Mutating a nanobody against a HigA antidote protein

Our target is a bacterial addiction module antidote protein of the HigA family: MMKRKPTHPGEFVREDILEEFSLSRKQLAELLGVSEKTVSELADQRRGLSPDMALRIGRFTKTNPKTWMNLQITWDLWEASTKKSASIRKVRPFVEPDLVGQS

Here is the starting nanobody, numbered sequentially along its chain: QVQLQESGGGLVQAGGSLRLSCAASGITFDRADLAWYRQTPGKQRERIAIIRRNYVELYVDSVKGRFTISRDDAKNTMYLQMNSLIPEDTAVYYCNLRDKEDDTKERFWGRGTQVTVSS

The predicted pose of the binder on its target:
Amino acid sequence: MMKRKPTHPGEFVREDILEEFSLSRKQLAELLGVSEKTVSELADQRRGLSPDMALRIGRFTKTNPKTWMNLQITWDLWEASTKKSASIRKVRPFVEPDLVGQS
Amino acid sequence: QVQLQESGGGLVQAGGSLRLSCAASGITFDRADLAWYRQTPGKQRERIAIIRRNYVELYVDSVKGRFTISRDDAKNTMYLQMNSLIPEDTAVYYCNLRDKEDDTKERFWGRGTQVTVSS
């Protein structure tokens, strides 16, 4: 599906927020109004980026929350396609005659 | 040994466009994340756009929709297309490279190029 491995939103949090602004995980959690566990798990890529966090980060960084959600969506699709469940690979394209038949 | 050189800066009328370039020697871009920063006198340097080695882009709102970062790893060059320029875009623009392959995670900077937008 994707040609290149995308960047998990947690990498942006670690490098482009924590490192860039010289903030500890505790400091960022306080500034975002969330738990330190939430920041740490996102930064360590153990948790995905929620819409709530996208809104908080967007306000904090003056960036569009949709950009952050798109990073997460891109990661999720890549991860799912890389794991390639046998059941997913069995899904075949719809054949037009069956569409007309509406059995 | 690593050197970054910006070009394309200059004086431009409000509403105009400029294209900045950043060329590297001593390191290849394909192992690095790249960014543009800008700095006005009396203010801290701010990062305005990022393009990662996997081509994922991030912009601050003040430039989103007007500026486009891009990279050409074959030419070892990064670009910033700047459209609809306003006087508030006047700044020194810096190229930044973060090596992602070395444990040091070193950051390299260009010398900067002046962009001046007149009203």

The structures are models, and the effects on binding are estimates that no experiment has tested.

We begin with R to Y at position 52, in the binder's CDR2, which makes for a far worse predicted binder. The arginine lies against target T7, E11 and F12 and forms salt bridges with E11, E15 and D16. Tyrosine gives no reliable pose, so we cannot tell whether charge or shape is the trouble.

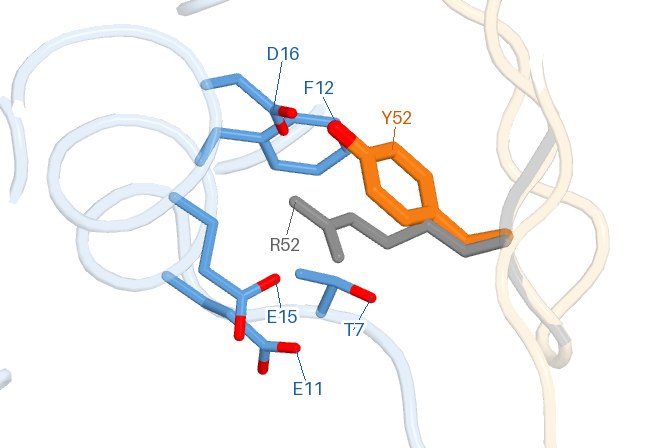
R to Y at position 52 is overlaid on the earlier pose, with the old side chain gray, the new one orange, and target T7, E11, F12, E15 and D16 blue. Only one of the repeated predictions is pictured each time, with dashes for its possible hydrogen bonds; the discussion ignores those that don't recur across predictions.

Were the binder to take on L to M at position 58, also in CDR2, we would expect little change in binding. Leucine rests on target F12 and W68, and the more flexible methionine also reaches T67 and L71. The wider contact brings no clear benefit, so the start remains our working design.

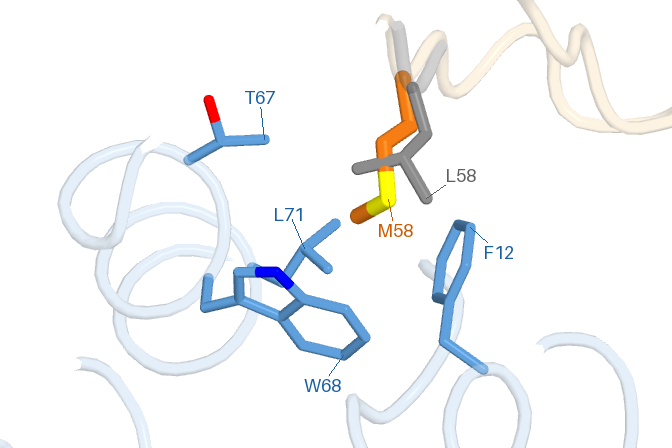
L to M at position 58 appears with target F12, T67, W68 and L71.

With D to P at position 33, in CDR1, the modelled interaction is strongly disfavoured. The aspartate sits close to the like charges of target E11 and E15. Proline removes that charge, yet the mutant cannot be placed with confidence, perhaps because the ring constrains the backbone.

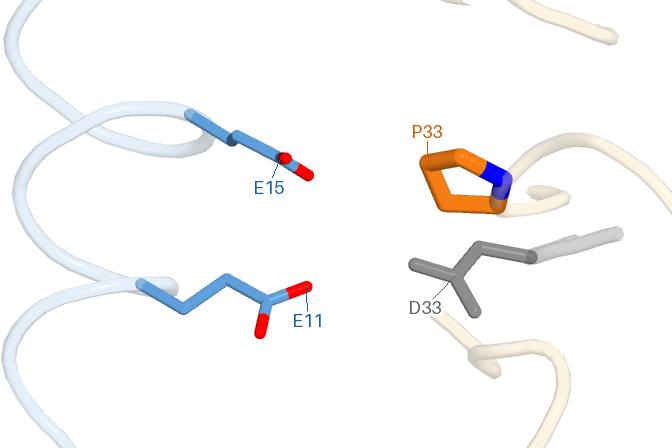
D to P at position 33 appears with target E11 and E15.

Against the target, R to T at position 52 makes for a better predicted binder. The small threonine gives up the salt bridges and keeps only target F12, and the pose shifts. Binder D33 escapes the glutamates and hydrogen-bonds to target T7, while binder D30 and R53 bond to target R4 and K5. That may outweigh a lost hydrogen bond between binder Y37 and target E20. This becomes the working design.

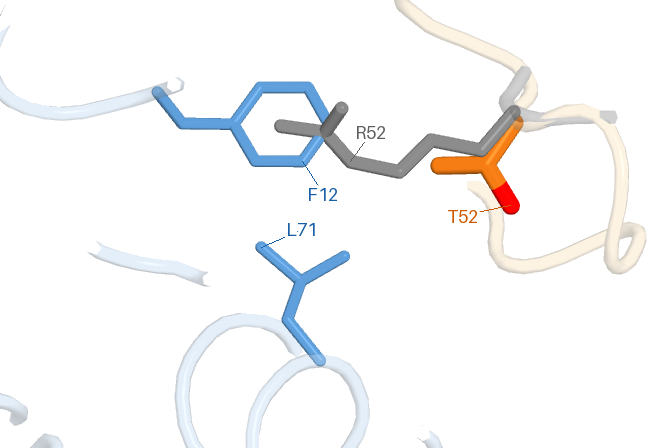
R to T at position 52 appears with target F12 and L71, the old binder overlaid on the new pose.

Were we to add N to S at position 54, in CDR2, the computed result would be a loss of binding. Here asparagine hydrogen-bonds to the backbone of target R4 and leans on P6 and T74. The shorter serine only grazes P6 and T74, which may explain the loss.

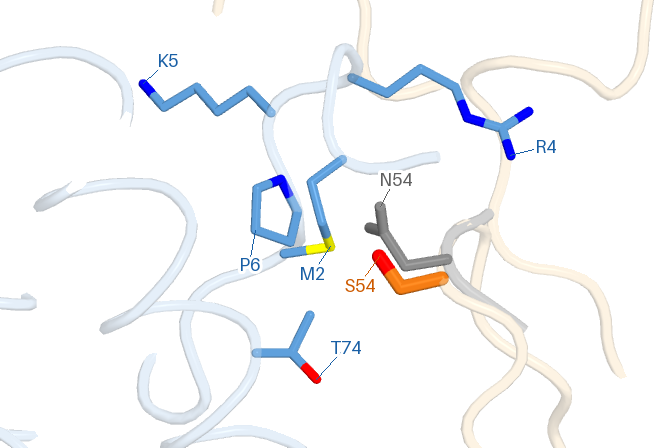
N to S at position 54 appears with target R4, P6 and T74.

With D to N at position 33, the predicted interaction is heavily disfavoured. In this pose the aspartate bonds to target T7, clear of the glutamates, so there may be no repulsion to relieve. The mutant has no dependable pose to check that against.

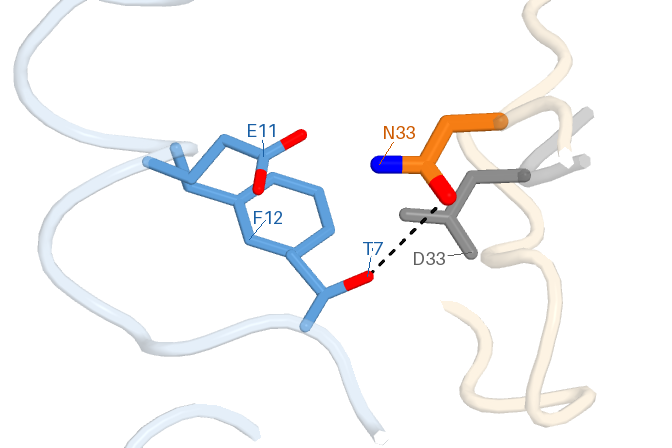
D to N at position 33 appears with target T7, E11 and F12.

Together, T to H at position 52, L to M at position 58 and K to Y at position 100, in CDR3, make for a better predicted binder. Histidine keeps target F12 and adds packing and a hydrogen bond to D16. Methionine lies on target F12 and W68, where leucine touches T63, T67 and W68. Tyrosine trades lysine's salt bridges with target E11 and E15 for packing against E15. The pose shifts again, restoring the bond from binder Y37 to target E20 but putting binder D33 back beside target E15. We cannot credit any one mutation, and all three go forward.

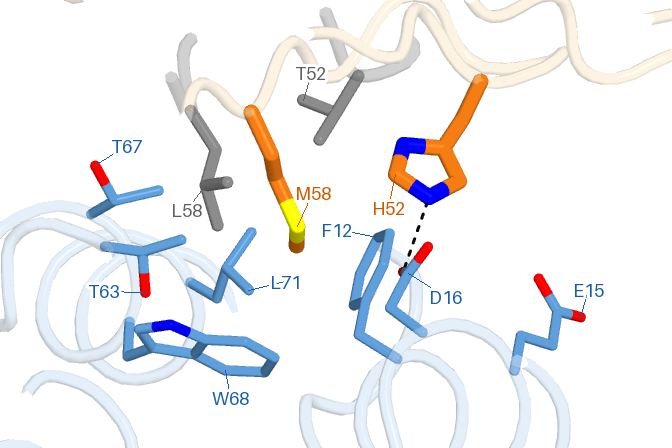
L to M at position 58 and T to H at position 52 appear with target F12, D16 and W68 among others.

Were this new working design to take on N to S at position 54, predicted binding would stay about the same. Asparagine now hydrogen-bonds to target T7, whereas serine merely brushes T7 and F12. That bond seems dispensable, but the working design is unchanged.

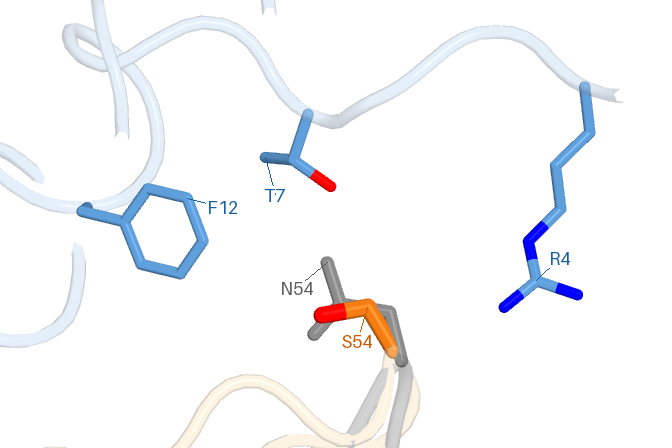
N to S at position 54 appears with target R4, T7 and F12.

With Y to L at position 59, in CDR2, the modelled interaction is sharply disfavoured. Tyrosine hardly meets target K62 and T63, and leucine only skims T63, so direct contacts don't explain it. Binder N54, V56 and K64 all lose contacts, suggesting that the ring supports this stretch of the nanobody.

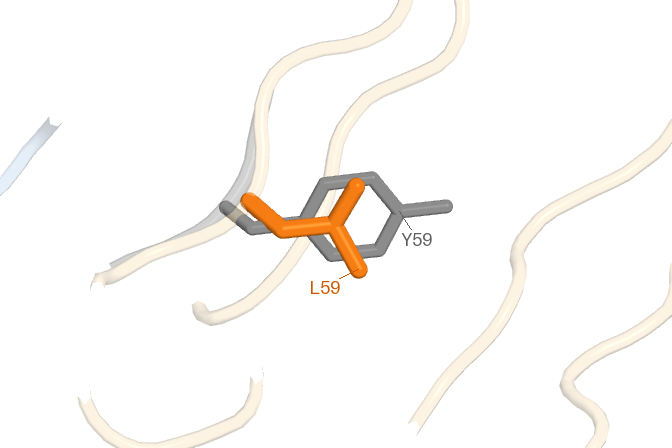
Y to L at position 59 appears with no target residue close enough to draw.

N to M at position 54 makes for a much worse binder in the model. Methionine cannot match asparagine's hydrogen bond to target T7, and no convincing pose emerges. Since serine gives up the same bond harmlessly, the longer, greasy side chain is the likelier problem.

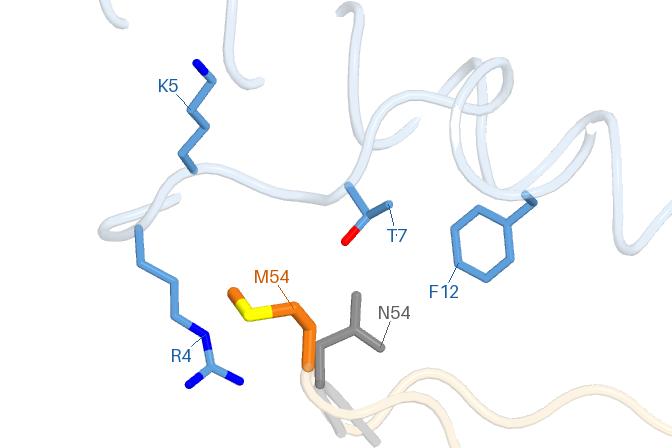
N to M at position 54 appears with target R4, K5, T7 and F12.

Were the binder to take on M to K at position 58, we would expect a large loss of binding. Methionine lies against the aromatic rings of target F12 and W68. Lysine yields no trustworthy pose, plausibly because its charge is costly to bury in a patch that accepts both leucine and methionine.

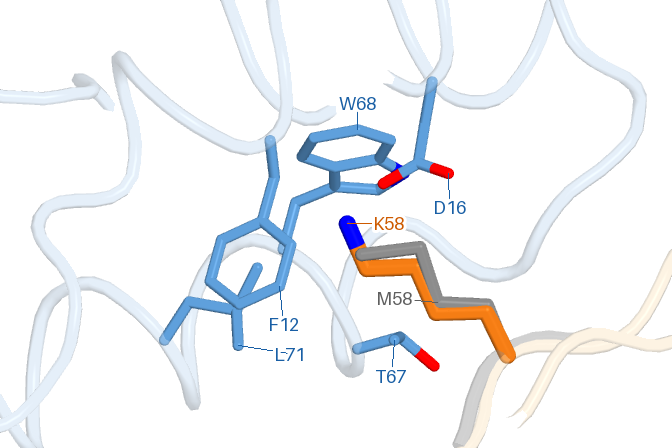
M to K at position 58 is overlaid on the earlier pose beside target F12, D16, T67, W68 and L71.

With R to F at position 53, in CDR2, the computed interaction is strongly disfavoured. The arginine pairs with target E11 and E15. Phenylalanine has no charge to offer those acids, which may be why the mutant cannot be reliably placed.

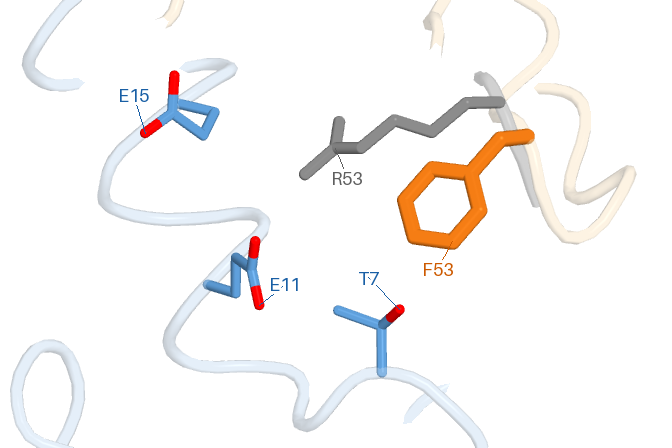
R to F at position 53 appears with target T7, E11 and E15.

On the current working design, D to N at position 33 makes for a better predicted binder. The neutral amide replaces a repulsion with target E15 by a hydrogen bond, and binder Y100 gains a bond to target E19. Context probably explains the reversal, since this pose has a charge conflict to relieve. We keep the asparagine.

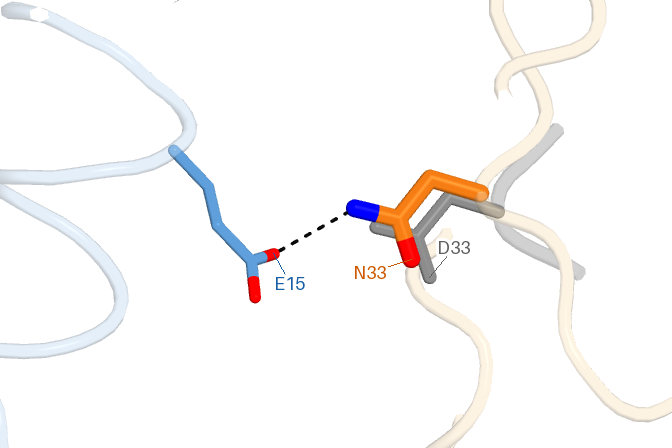
D to N at position 33 appears with target E15.

Were we to add R to I at position 53, the modelled result would be a steep loss of binding. The salt bridges to target E11 and E15 vanish, and isoleucine scarcely reaches R4 and T7. Binder N33 also loses its bond to target E15, and binder R47 its bridge to target E20, so the arginine may anchor a wider network.

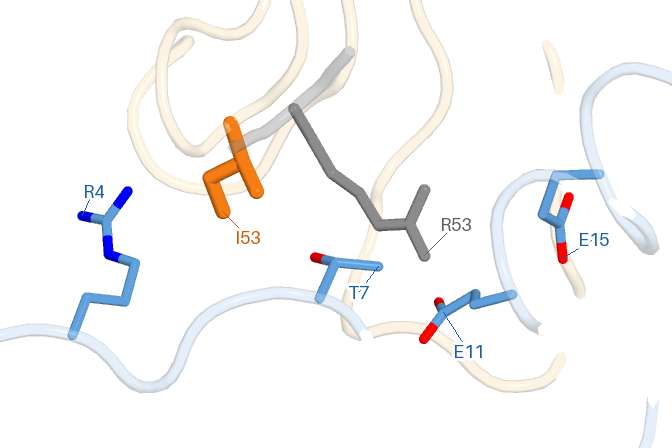
R to I at position 53 appears with target R4, T7, E11 and E15.

With N to S at position 54, now alongside binder N33, the predicted interaction is favoured. Serine again gives up the bond to target T7 and makes only faint contact with T7 and F12. This time binder H52 gains a hydrogen bond to target E15 while losing its packing against D16, so the benefit may be indirect. The serine joins the working design.

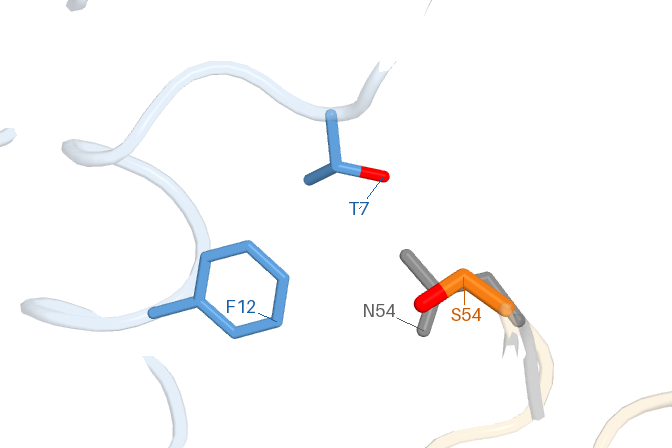
N to S at position 54 appears with target T7 and F12.

R to Y at position 98, in CDR3, makes for a worse predicted binder. Arginine only grazes target E19, while tyrosine hydrogen-bonds to it, so the contacts don't account for the loss. Removing a positive charge near such an acidic surface may cost more than the bond returns.

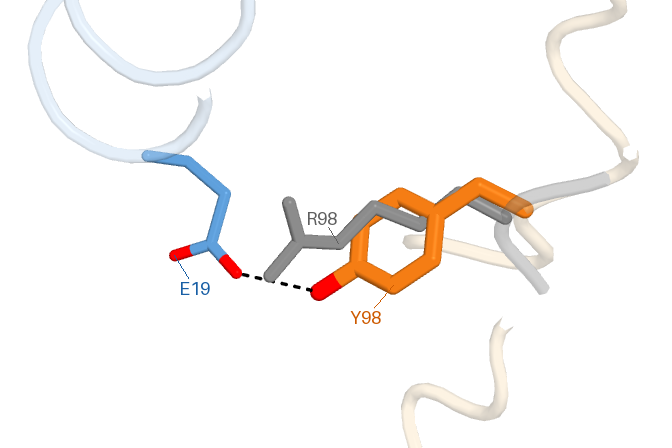
R to Y at position 98 appears with target E19.

Were the binder to take on R to N at position 53, we would expect far weaker binding. Asparagine is polar, but it is short and cannot form arginine's salt bridges to target E11 and E15, and the pose is left uncertain. Every replacement tried here fares badly, which points to a need for charge, reach or both.

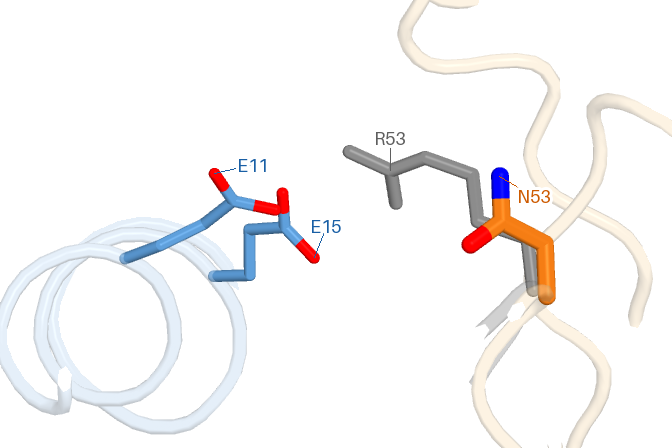
R to N at position 53 is overlaid on the earlier pose beside target E11 and E15.

The best design overall carries D to N at position 33, R to H at position 52, N to S at position 54, L to M at position 58 and K to Y at position 100. It is predicted to bind far better than the start, with a confidently modelled interface.

Here is its sequence: QVQLQESGGGLVQAGGSLRLSCAASGITFDRANLAWYRQTPGKQRERIAIIHRSYVEMYVDSVKGRFTISRDDAKNTMYLQMNSLIPEDTAVYYCNLRDYEDDTKERFWGRGTQVTVSS

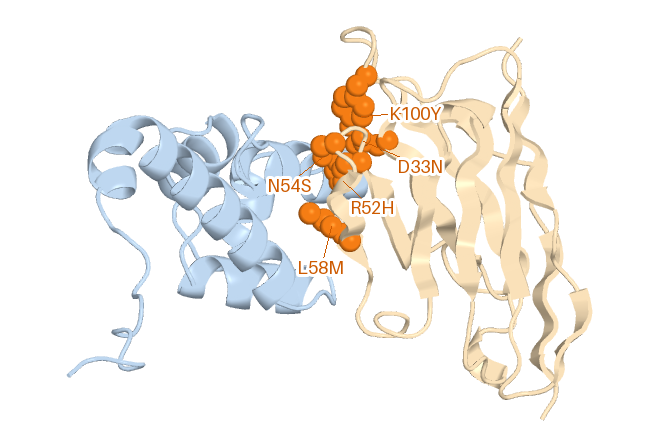
The whole final complex shows the target in pale blue and the binder in pale orange, with side chains that differ from the start as orange spheres.

So what does this target want? The predictions favour positive charges and hydrogen-bond donors along its acidic helix. Binder R53 pairs with target E11 and E15, binder R47 with target D16 and E20, and binder K105 and R107 with target E19 and E20 respectively. The binder's N33, Y37, H52 and Y100 add hydrogen bonds to the same stretch. Beside it, target F12, W68 and L71 suit nonpolar side chains such as binder V56 and M58, while binder D61 holds the target's loop from K62 to N64.

The predictions also favour keeping binder Y59 and R98, though they hardly touch the target, and a small serine at 54 once N33 is in place. They argue against replacing R53, leaving an acid beside target E15, or putting proline at 33, tyrosine at 52, methionine at 54 or lysine at 58. At positions 33 and 54 the preferred side chain depends on the rest of the design, so a mutation is worth revisiting when its surroundings change.